The target was retinal rod rhodopsin-sensitive cGMP 3',5'-cyclic phosphodiesterase subunit delta.

Target sequence: MNLRDAETGKILWQGTEDLSVPGVEHEARVPKKILKCKAVSRELNFSSAEQMEKFRLEQKVFFKGQCLEEWFFEFGFVIPNSMNTWQSLIEAAPESQMMPANVLTGNVVIETKFYDDNLLVSTSRVRLFYV

Starting nanobody, numbered sequentially along the chain: QVQLVESGGGLVQAGGSLRLSCAASGFTVYEKVMYWYRQAPGKEREWVAAIIRGSDLTEYADSVKGRFTISRDNAKNTVYLQMNSLKPEDTAVYYCYVHYYPGYWGQGTQVTVSA

The two are predicted to dock like this:
Amino acid sequence: MNLRDAETGKILWQGTEDLSVPGVEHEARVPKKILKCKAVSRELNFSSAEQMEKFRLEQKVFFKGQCLEEWFFEFGFVIPNSMNTWQSLIEAAPESQMMPANVLTGNVVIETKFYDDNLLVSTSRVRLFYV
Amino acid sequence: QVQLVESGGGLVQAGGSLRLSCAASGFTVYEKVMYWYRQAPGKEREWVAAIIRGSDLTEYADSVKGRFTISRDNAKNTVYLQMNSLKPEDTAVYYCYVHYYPGYWGQGTQVTVSA
Repeated sequence: MNLRDAETGKILWQGTEDLSVPGVEHEARVPKKILKCKAVSRELNFSSAEQMEKFRLEQKVFFKGQCLEEWFFEFGFVIPNSMNTWQSLIEAAPESQMMPANVLTGNVVIETKFYDDNLLVSTSRVRLFYV
Repeated sequence: QVQLVESGGGLVQAGGSLRLSCAASGFTVYEKVMYWYRQAPGKEREWVAAIIRGSDLTEYADSVKGRFTISRDNAKNTVYLQMNSLKPEDTAVYYCYVHYYPGYWGQGTQVTVSA
């Protein structure tokens, strides 16, 4: 998965591990400067052994166990064993509208629920560290 | 329909206290993360405090910890910033903010701390 500054196209973070694996809390170390971006472009590469009619995500951003934000993204139809690239735009509040990195680091968990329409396929959790 | 109205700013001597109010309409303050920001002349707007939705969890910038307190009165749908032991460097326009997409700002209230 790649994260880019949506205004410049510059890569801010690139992950090689499968953060979608359920049953464990994943960790990700992201640069502090991501908090200053007006918008972030997310590139997600995925495949599925099974056909999906309406692949979508529900994401919650937790701070110390409290949900701060909720996001909804829809991909649609997924061909079995196809290699897919999914680009999503994540608009953050202006830089001054977020708590600083030293308050957020280690206290933010991104919960992602993967759906085929109304069927929950899996749930993944990633704890963020701003470095 | 979302509206935030700050009040309570003014001129105060160093070491003094002020309480800012942010009256909200169009939403319930308990159900949202509510923030205070400030902007001094010639500086970027900076985060001051937050009160987390559905809880009494509060967070503060290091520069104001121990001096400022954010609170919420759900019956009045109002958020407060109690500012004690004020310093000249606290001089700024103070903004209330609610984190939606898009976010909503109040118009701000001026706080001036004289030496």

Nothing here was measured experimentally; all structures and binding outcomes were computational predictions.

## Design 1: positions 35 and 99

The binder received two mutations, Y to L at position 35 and H to I at position 99. Y35 had grazed target M99, while H99 had rested against target A93. Set against the starting nanobody, this design was predicted to bind less well, so the start remained the working design. No reliable binding pose emerged, and neither mutation could be blamed alone.

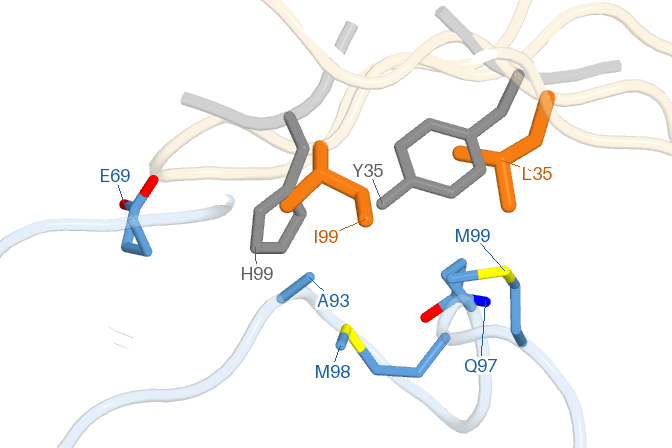
Binder mutations Y35L and H99I near target A93, M98 and M99, with old side chains gray, new ones orange and target residues blue. Each close-up shows one of several predicted models, with close polar atoms joined by dashes; the text counts only contacts that most of the models share.

## Design 2: position 97

The mutation Y to K at position 97 replaced a CDR3 tyrosine that had no steady target contact. The modelled association was stronger, and this became the working design. K97 lay against target Q97, binder Y35 gained packing and a hydrogen bond to that glutamine's backbone, and binder R53 gained packing against target C67. The slimmer, flexible lysine may have let the surfaces settle closer.

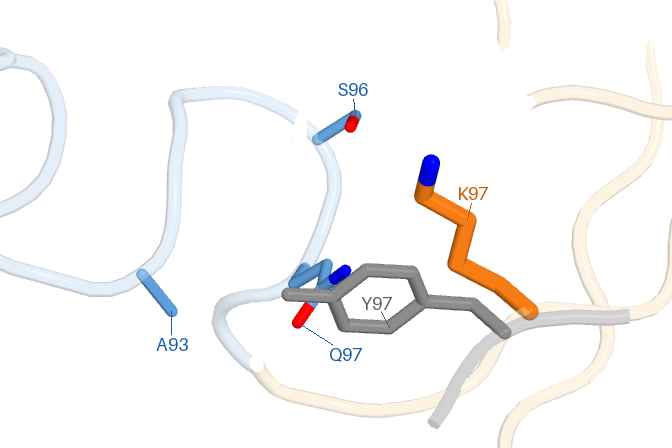
Binder mutation Y97K with target A93, S96 and Q97.

## Design 3: position 99

Next came H to R at position 99, where the histidine now only brushed target E69, A93, Q97 and M98. The computed verdict was strongly destabilizing for binding. The binder could not be placed with confidence, perhaps because the long arginine lacked room among the side chains then surrounding it.

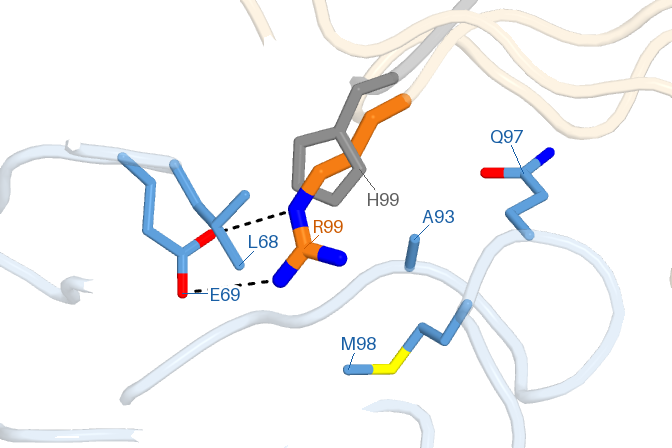
Binder mutation H99R among target E69, A93, Q97 and M98.

## Design 4: position 55

In CDR2, S to D at position 55 altered a serine that touched target Q66. In predicted binding, the result was on par with the working design, and it was not kept. D55 made no lasting contact, and binder R53 lost packing against target C67 and L68 and a hydrogen bond to the L68 backbone. The contacts did not explain why these losses cost so little.

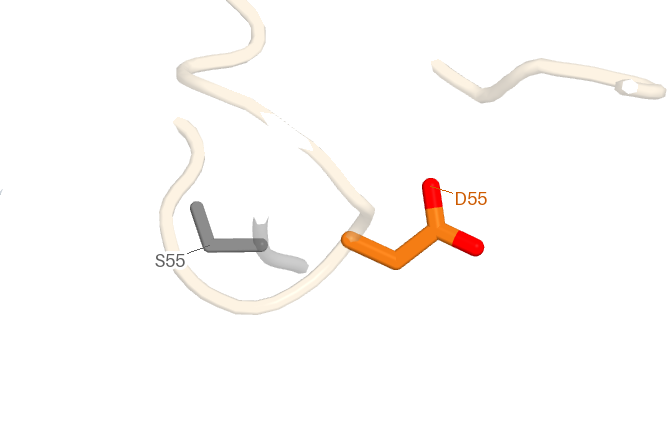
Binder mutation S55D, with the old binder laid onto the new pose and no target residue close enough to draw.

## Design 5: positions 35 and 99

This design combined Y to G at position 35 with H to R at position 99. Y35 had packed against target Q97 and hydrogen-bonded to its backbone, whereas H99 had made only glancing contacts. The modelled complex suggested tighter binding, and both mutations entered the working design.

In a shifted pose, R99 lay against target P94, Q97 and M98 and hydrogen-bonded to Q97, while G35 just reached M98. Target E95 gained a salt bridge with binder K32, plus packing and a backbone hydrogen bond from binder V33. Binder Y37 lost its hold on target S96 and Q97. Since R99 alone had fared badly, removing the tyrosine ring probably made room for it.

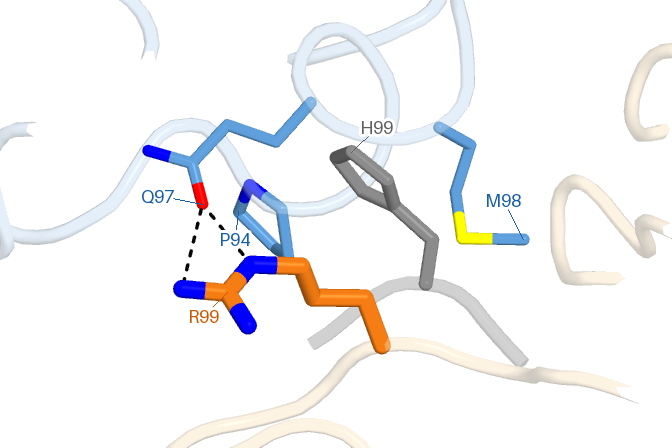
Binder mutation H99R with target P94, Q97 and M98, the old binder laid onto the new pose.

## Design 6: positions 99 and 101

The mutations were R to I at position 99 and Y to V at position 101. R99 had engaged target P94, Q97 and M98, and Y101 had touched target A92. This binder was predicted to grip far worse. No dependable pose was found. Shorter, branched side chains plausibly lacked the reach, and isoleucine could not replace arginine's hydrogen bond, but the two effects were not separated.

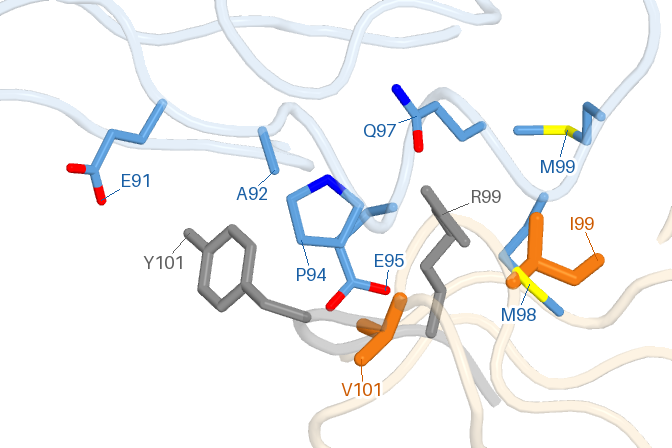
Binder mutations R99I and Y101V laid onto the earlier pose, near target A92, P94, Q97 and M98.

## Design 7: position 52

The mutation I to P at position 52 replaced a side chain nestled against target F63, Q66 and M99. Compared with the working design, predicted binding was far inferior. The pose was unresolved. Proline probably filled this largely hydrophobic site poorly and may also have distorted the CDR2 backbone.

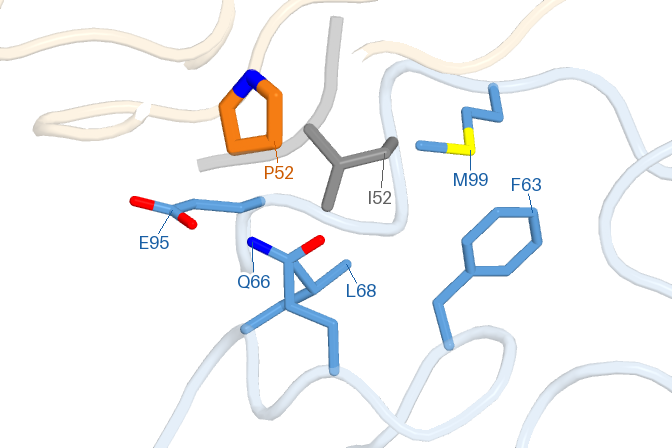
Binder mutation I52P beside target F63, Q66 and M99.

## Design 8: position 52

With I to F at position 52, an aromatic ring replaced the same contact with target F63, Q66 and M99. The computed association was much weaker than in the working design. No convincing pose formed, which suggested that hydrophobicity was not enough without a fitting size and shape.

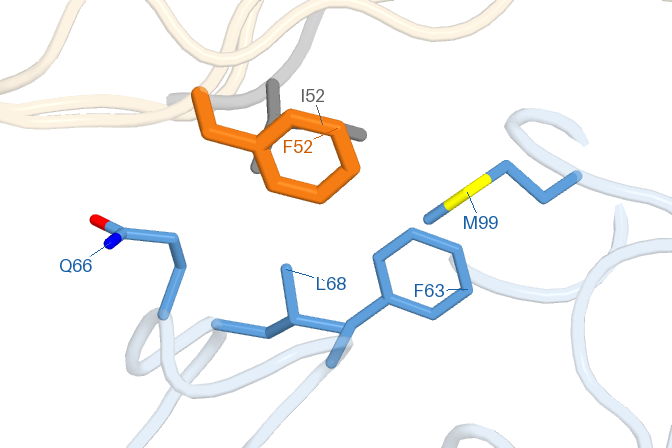
Binder mutation I52F beside target F63, Q66, L68 and M99.

## Design 9: positions 55 and 59

Here S to T at position 55 accompanied E to R at position 59. S55 had touched target Q66, while E59 had lain against target F63 and V103 and formed a salt bridge with target K64. The pair was predicted to be severely destabilizing for binding. The binder's placement was uncertain. Repulsion between R59 and target K64 was a plausible cause, although the threonine could have contributed.

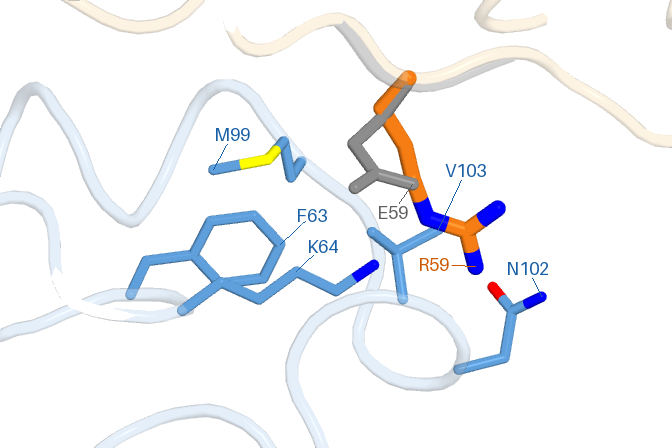
Binder mutation E59R laid onto the earlier pose, near target F63, K64 and V103.

## Design 10: positions 33 and 35

CDR1 received V to A at position 33 and G to I at position 35. V33 had contacted target E95 and M98, its backbone hydrogen-bonding to E95, and G35 had skimmed M98. The binder was expected to be far inferior to the working design. It had no trustworthy pose. Alanine may have given up packing, isoleucine may have crowded binder R99, or both.

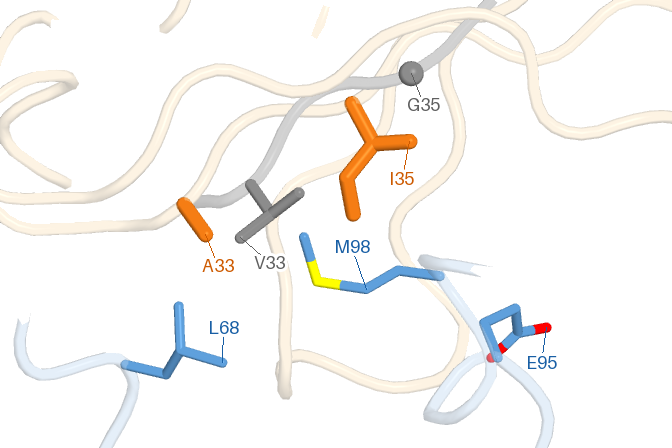
Binder mutations V33A and G35I with target L68, E95 and M98.

## Design 11: positions 53 and 101

This design paired R to G at position 53 with Y to F at position 101. R53 had hydrogen-bonded to the backbone of target C67 and L68 and leaned on L68 and E95; Y101 had touched target A92. The modelled complex pointed to looser binding.

G53 scarcely reached target C67, and F101 had no steady partner. The pose shifted, bringing binder V33 to target L68 and binder Y37 to target M98, but separating binder K32 and V33 from target E95. Losing the network around E95 probably outweighed the gains, though neither mutation was isolated.

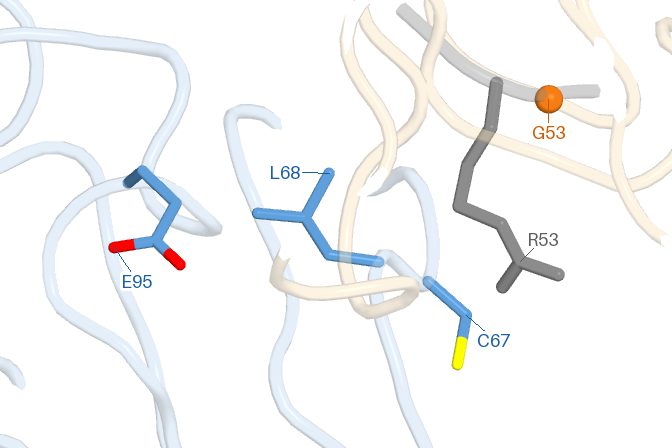
Binder mutation R53G with target C67, L68 and E95.

## Design 12: positions 53 and 101

The mutations R to D at position 53 and Y to V at position 101 again replaced the arginine beside target C67, L68 and E95 and the tyrosine on target A92. The predicted grip was far poorer. No pose could be assigned reliably. Aspartate could not donate arginine's hydrogen bonds and might have repelled target E95, but valine's share was unknown.

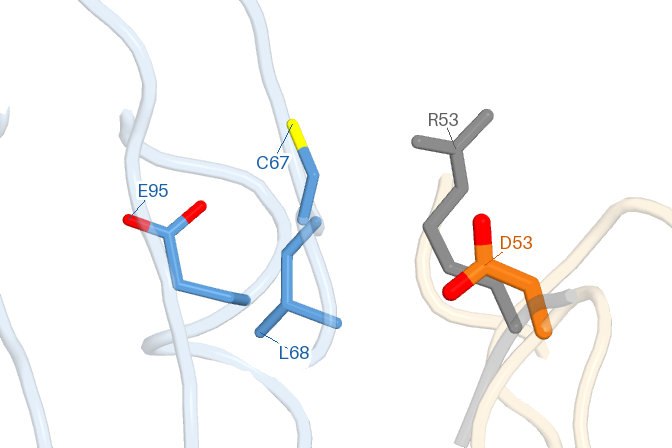
Binder mutation R53D with target C67, L68 and E95.

## Design 13: position 59

The mutation E to V at position 59 replaced the glutamate that paired with target K64 and touched target F63 and V103. Predicted binding was indistinguishable from that of the working design, which kept E59. V59 sat against target F63, M99 and V103, so hydrophobic packing apparently made up for the salt bridge.

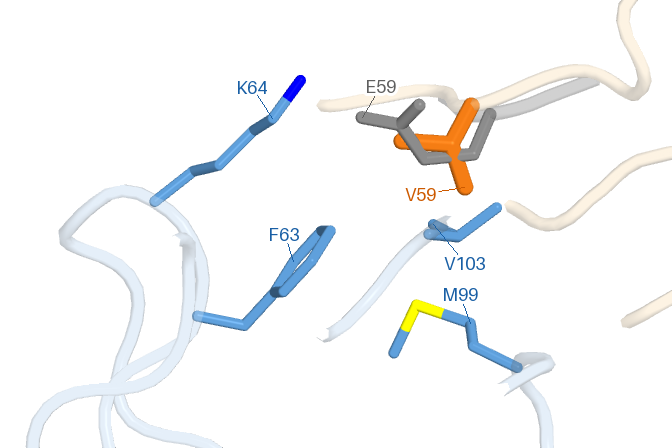
Binder mutation E59V among target F63, K64, M99 and V103.

## Design 14: positions 52 and 101

This design carried I to L at position 52 and Y to G at position 101. I52 had met target F63, Q66 and M99, and Y101 had met target A92. The computed association was far weaker than in the working design. Without a credible pose, altered packing at position 52 could not be told apart from loss of the ring at 101.

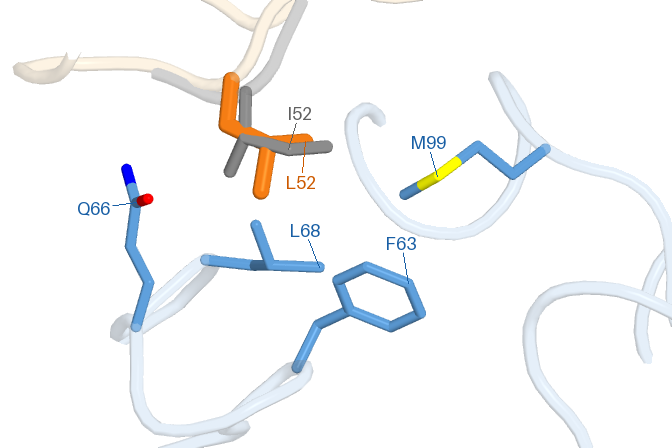
Binder mutation I52L near target F63, Q66 and M99.

## Design 15: position 102

In CDR3, P to E at position 102 replaced a proline with no persistent target contact. The computed verdict was stabilizing for binding, and the mutation joined the working design. E102 formed a salt bridge with target K38. The gain likely came from adding a charge pair where no existing contact had to be sacrificed.

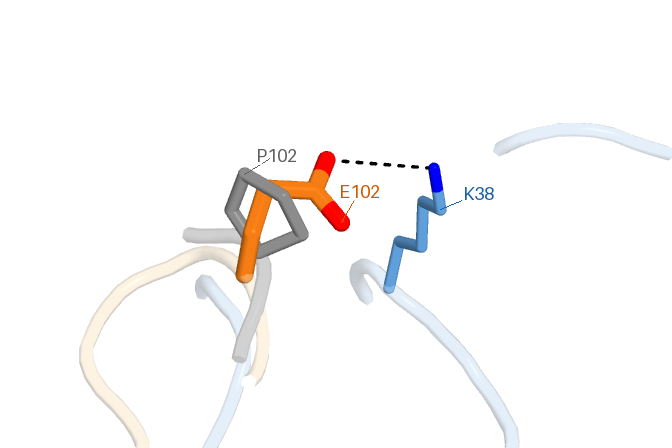
Binder mutation P102E with target K38.

## Design 16: positions 33 and 34

The mutations were V to Y at position 33 and M to L at position 34. V33 had engaged target E95 and M98, while M34 had only grazed target M98. Expected binding fell far below that of the working design. No well-defined pose remained. The bulky tyrosine may have disrupted the close approach to E95, though leucine could also have disturbed the loop's support.

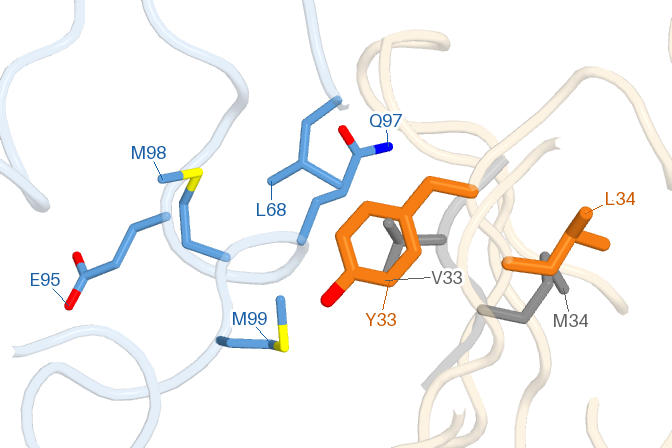
Binder mutations V33Y and M34L near target L68, E95 and M98.

## Design 17: position 52

The mutation I to L at position 52 now appeared alone, at the contact with target F63, Q66 and M99. Modelling suggested that it greatly loosened binding. Again the pose was unreliable. Because leucine and isoleucine are isomers, the position of the branch seemed to matter, either for fitting the target or for shaping CDR2.

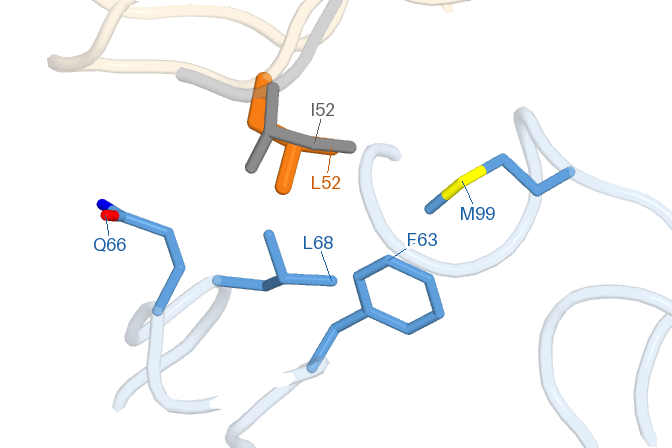
Binder mutation I52L beside target F63, Q66, L68 and M99.

## Design 18: position 103

The mutation G to S at position 103 added a small side chain where glycine had made no regular target contact. This binder was predicted to grip about the same, and glycine was retained. Serine found no steady partner either, which probably explained the tolerance.

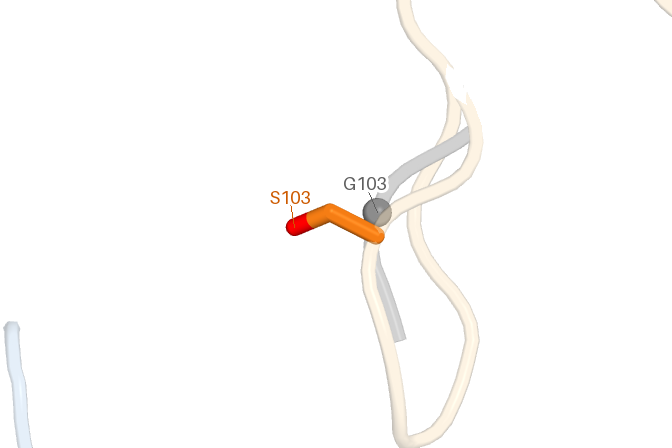
Binder mutation G103S, with no target residue near enough to draw.

## What the predictions favored

The best design overall was design 15, with Y to G at position 35, Y to K at position 97, H to R at position 99 and P to E at position 102. It was predicted to bind far better than the start, with moderate confidence in its modelled interface.

Final sequence: QVQLVESGGGLVQAGGSLRLSCAASGFTVYEKVMGWYRQAPGKEREWVAAIIRGSDLTEYADSVKGRFTISRDNAKNTVYLQMNSLKPEDTAVYYCKVRYYEGYWGQGTQVTVSA

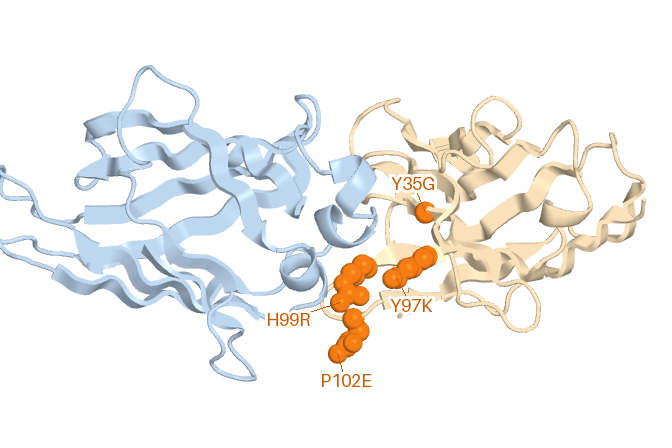
The whole final complex, with the target pale blue, the binder pale orange and side chains that differ from the start as orange spheres.

The predictions favored a closely fitted hydrophobic contact at binder position 52, against target F63, Q66 and M99, where isoleucine far outperformed proline, phenylalanine and even leucine. Binder W47, A50 and L57 extended the packing but were never varied. Position 59 accepted either glutamate, pairing with target K64, or hydrophobic valine.

Along target P94 to M98, the predictions favored a long, hydrogen-bonding arginine at binder position 99 together with glycine at 35, and lysine at 97. Binder K32, V33 and R53 surrounded target E95, with R53 also holding the backbone of target C67. An acidic side chain at binder position 102 complemented target K38.

The changes to avoid, on these predictions, were replacing binder I52 and introducing R99 while Y35 remained. Replacing binder V33, R53 or Y101, or putting a positive charge at position 59, also looked risky, though each was tried only alongside another mutation.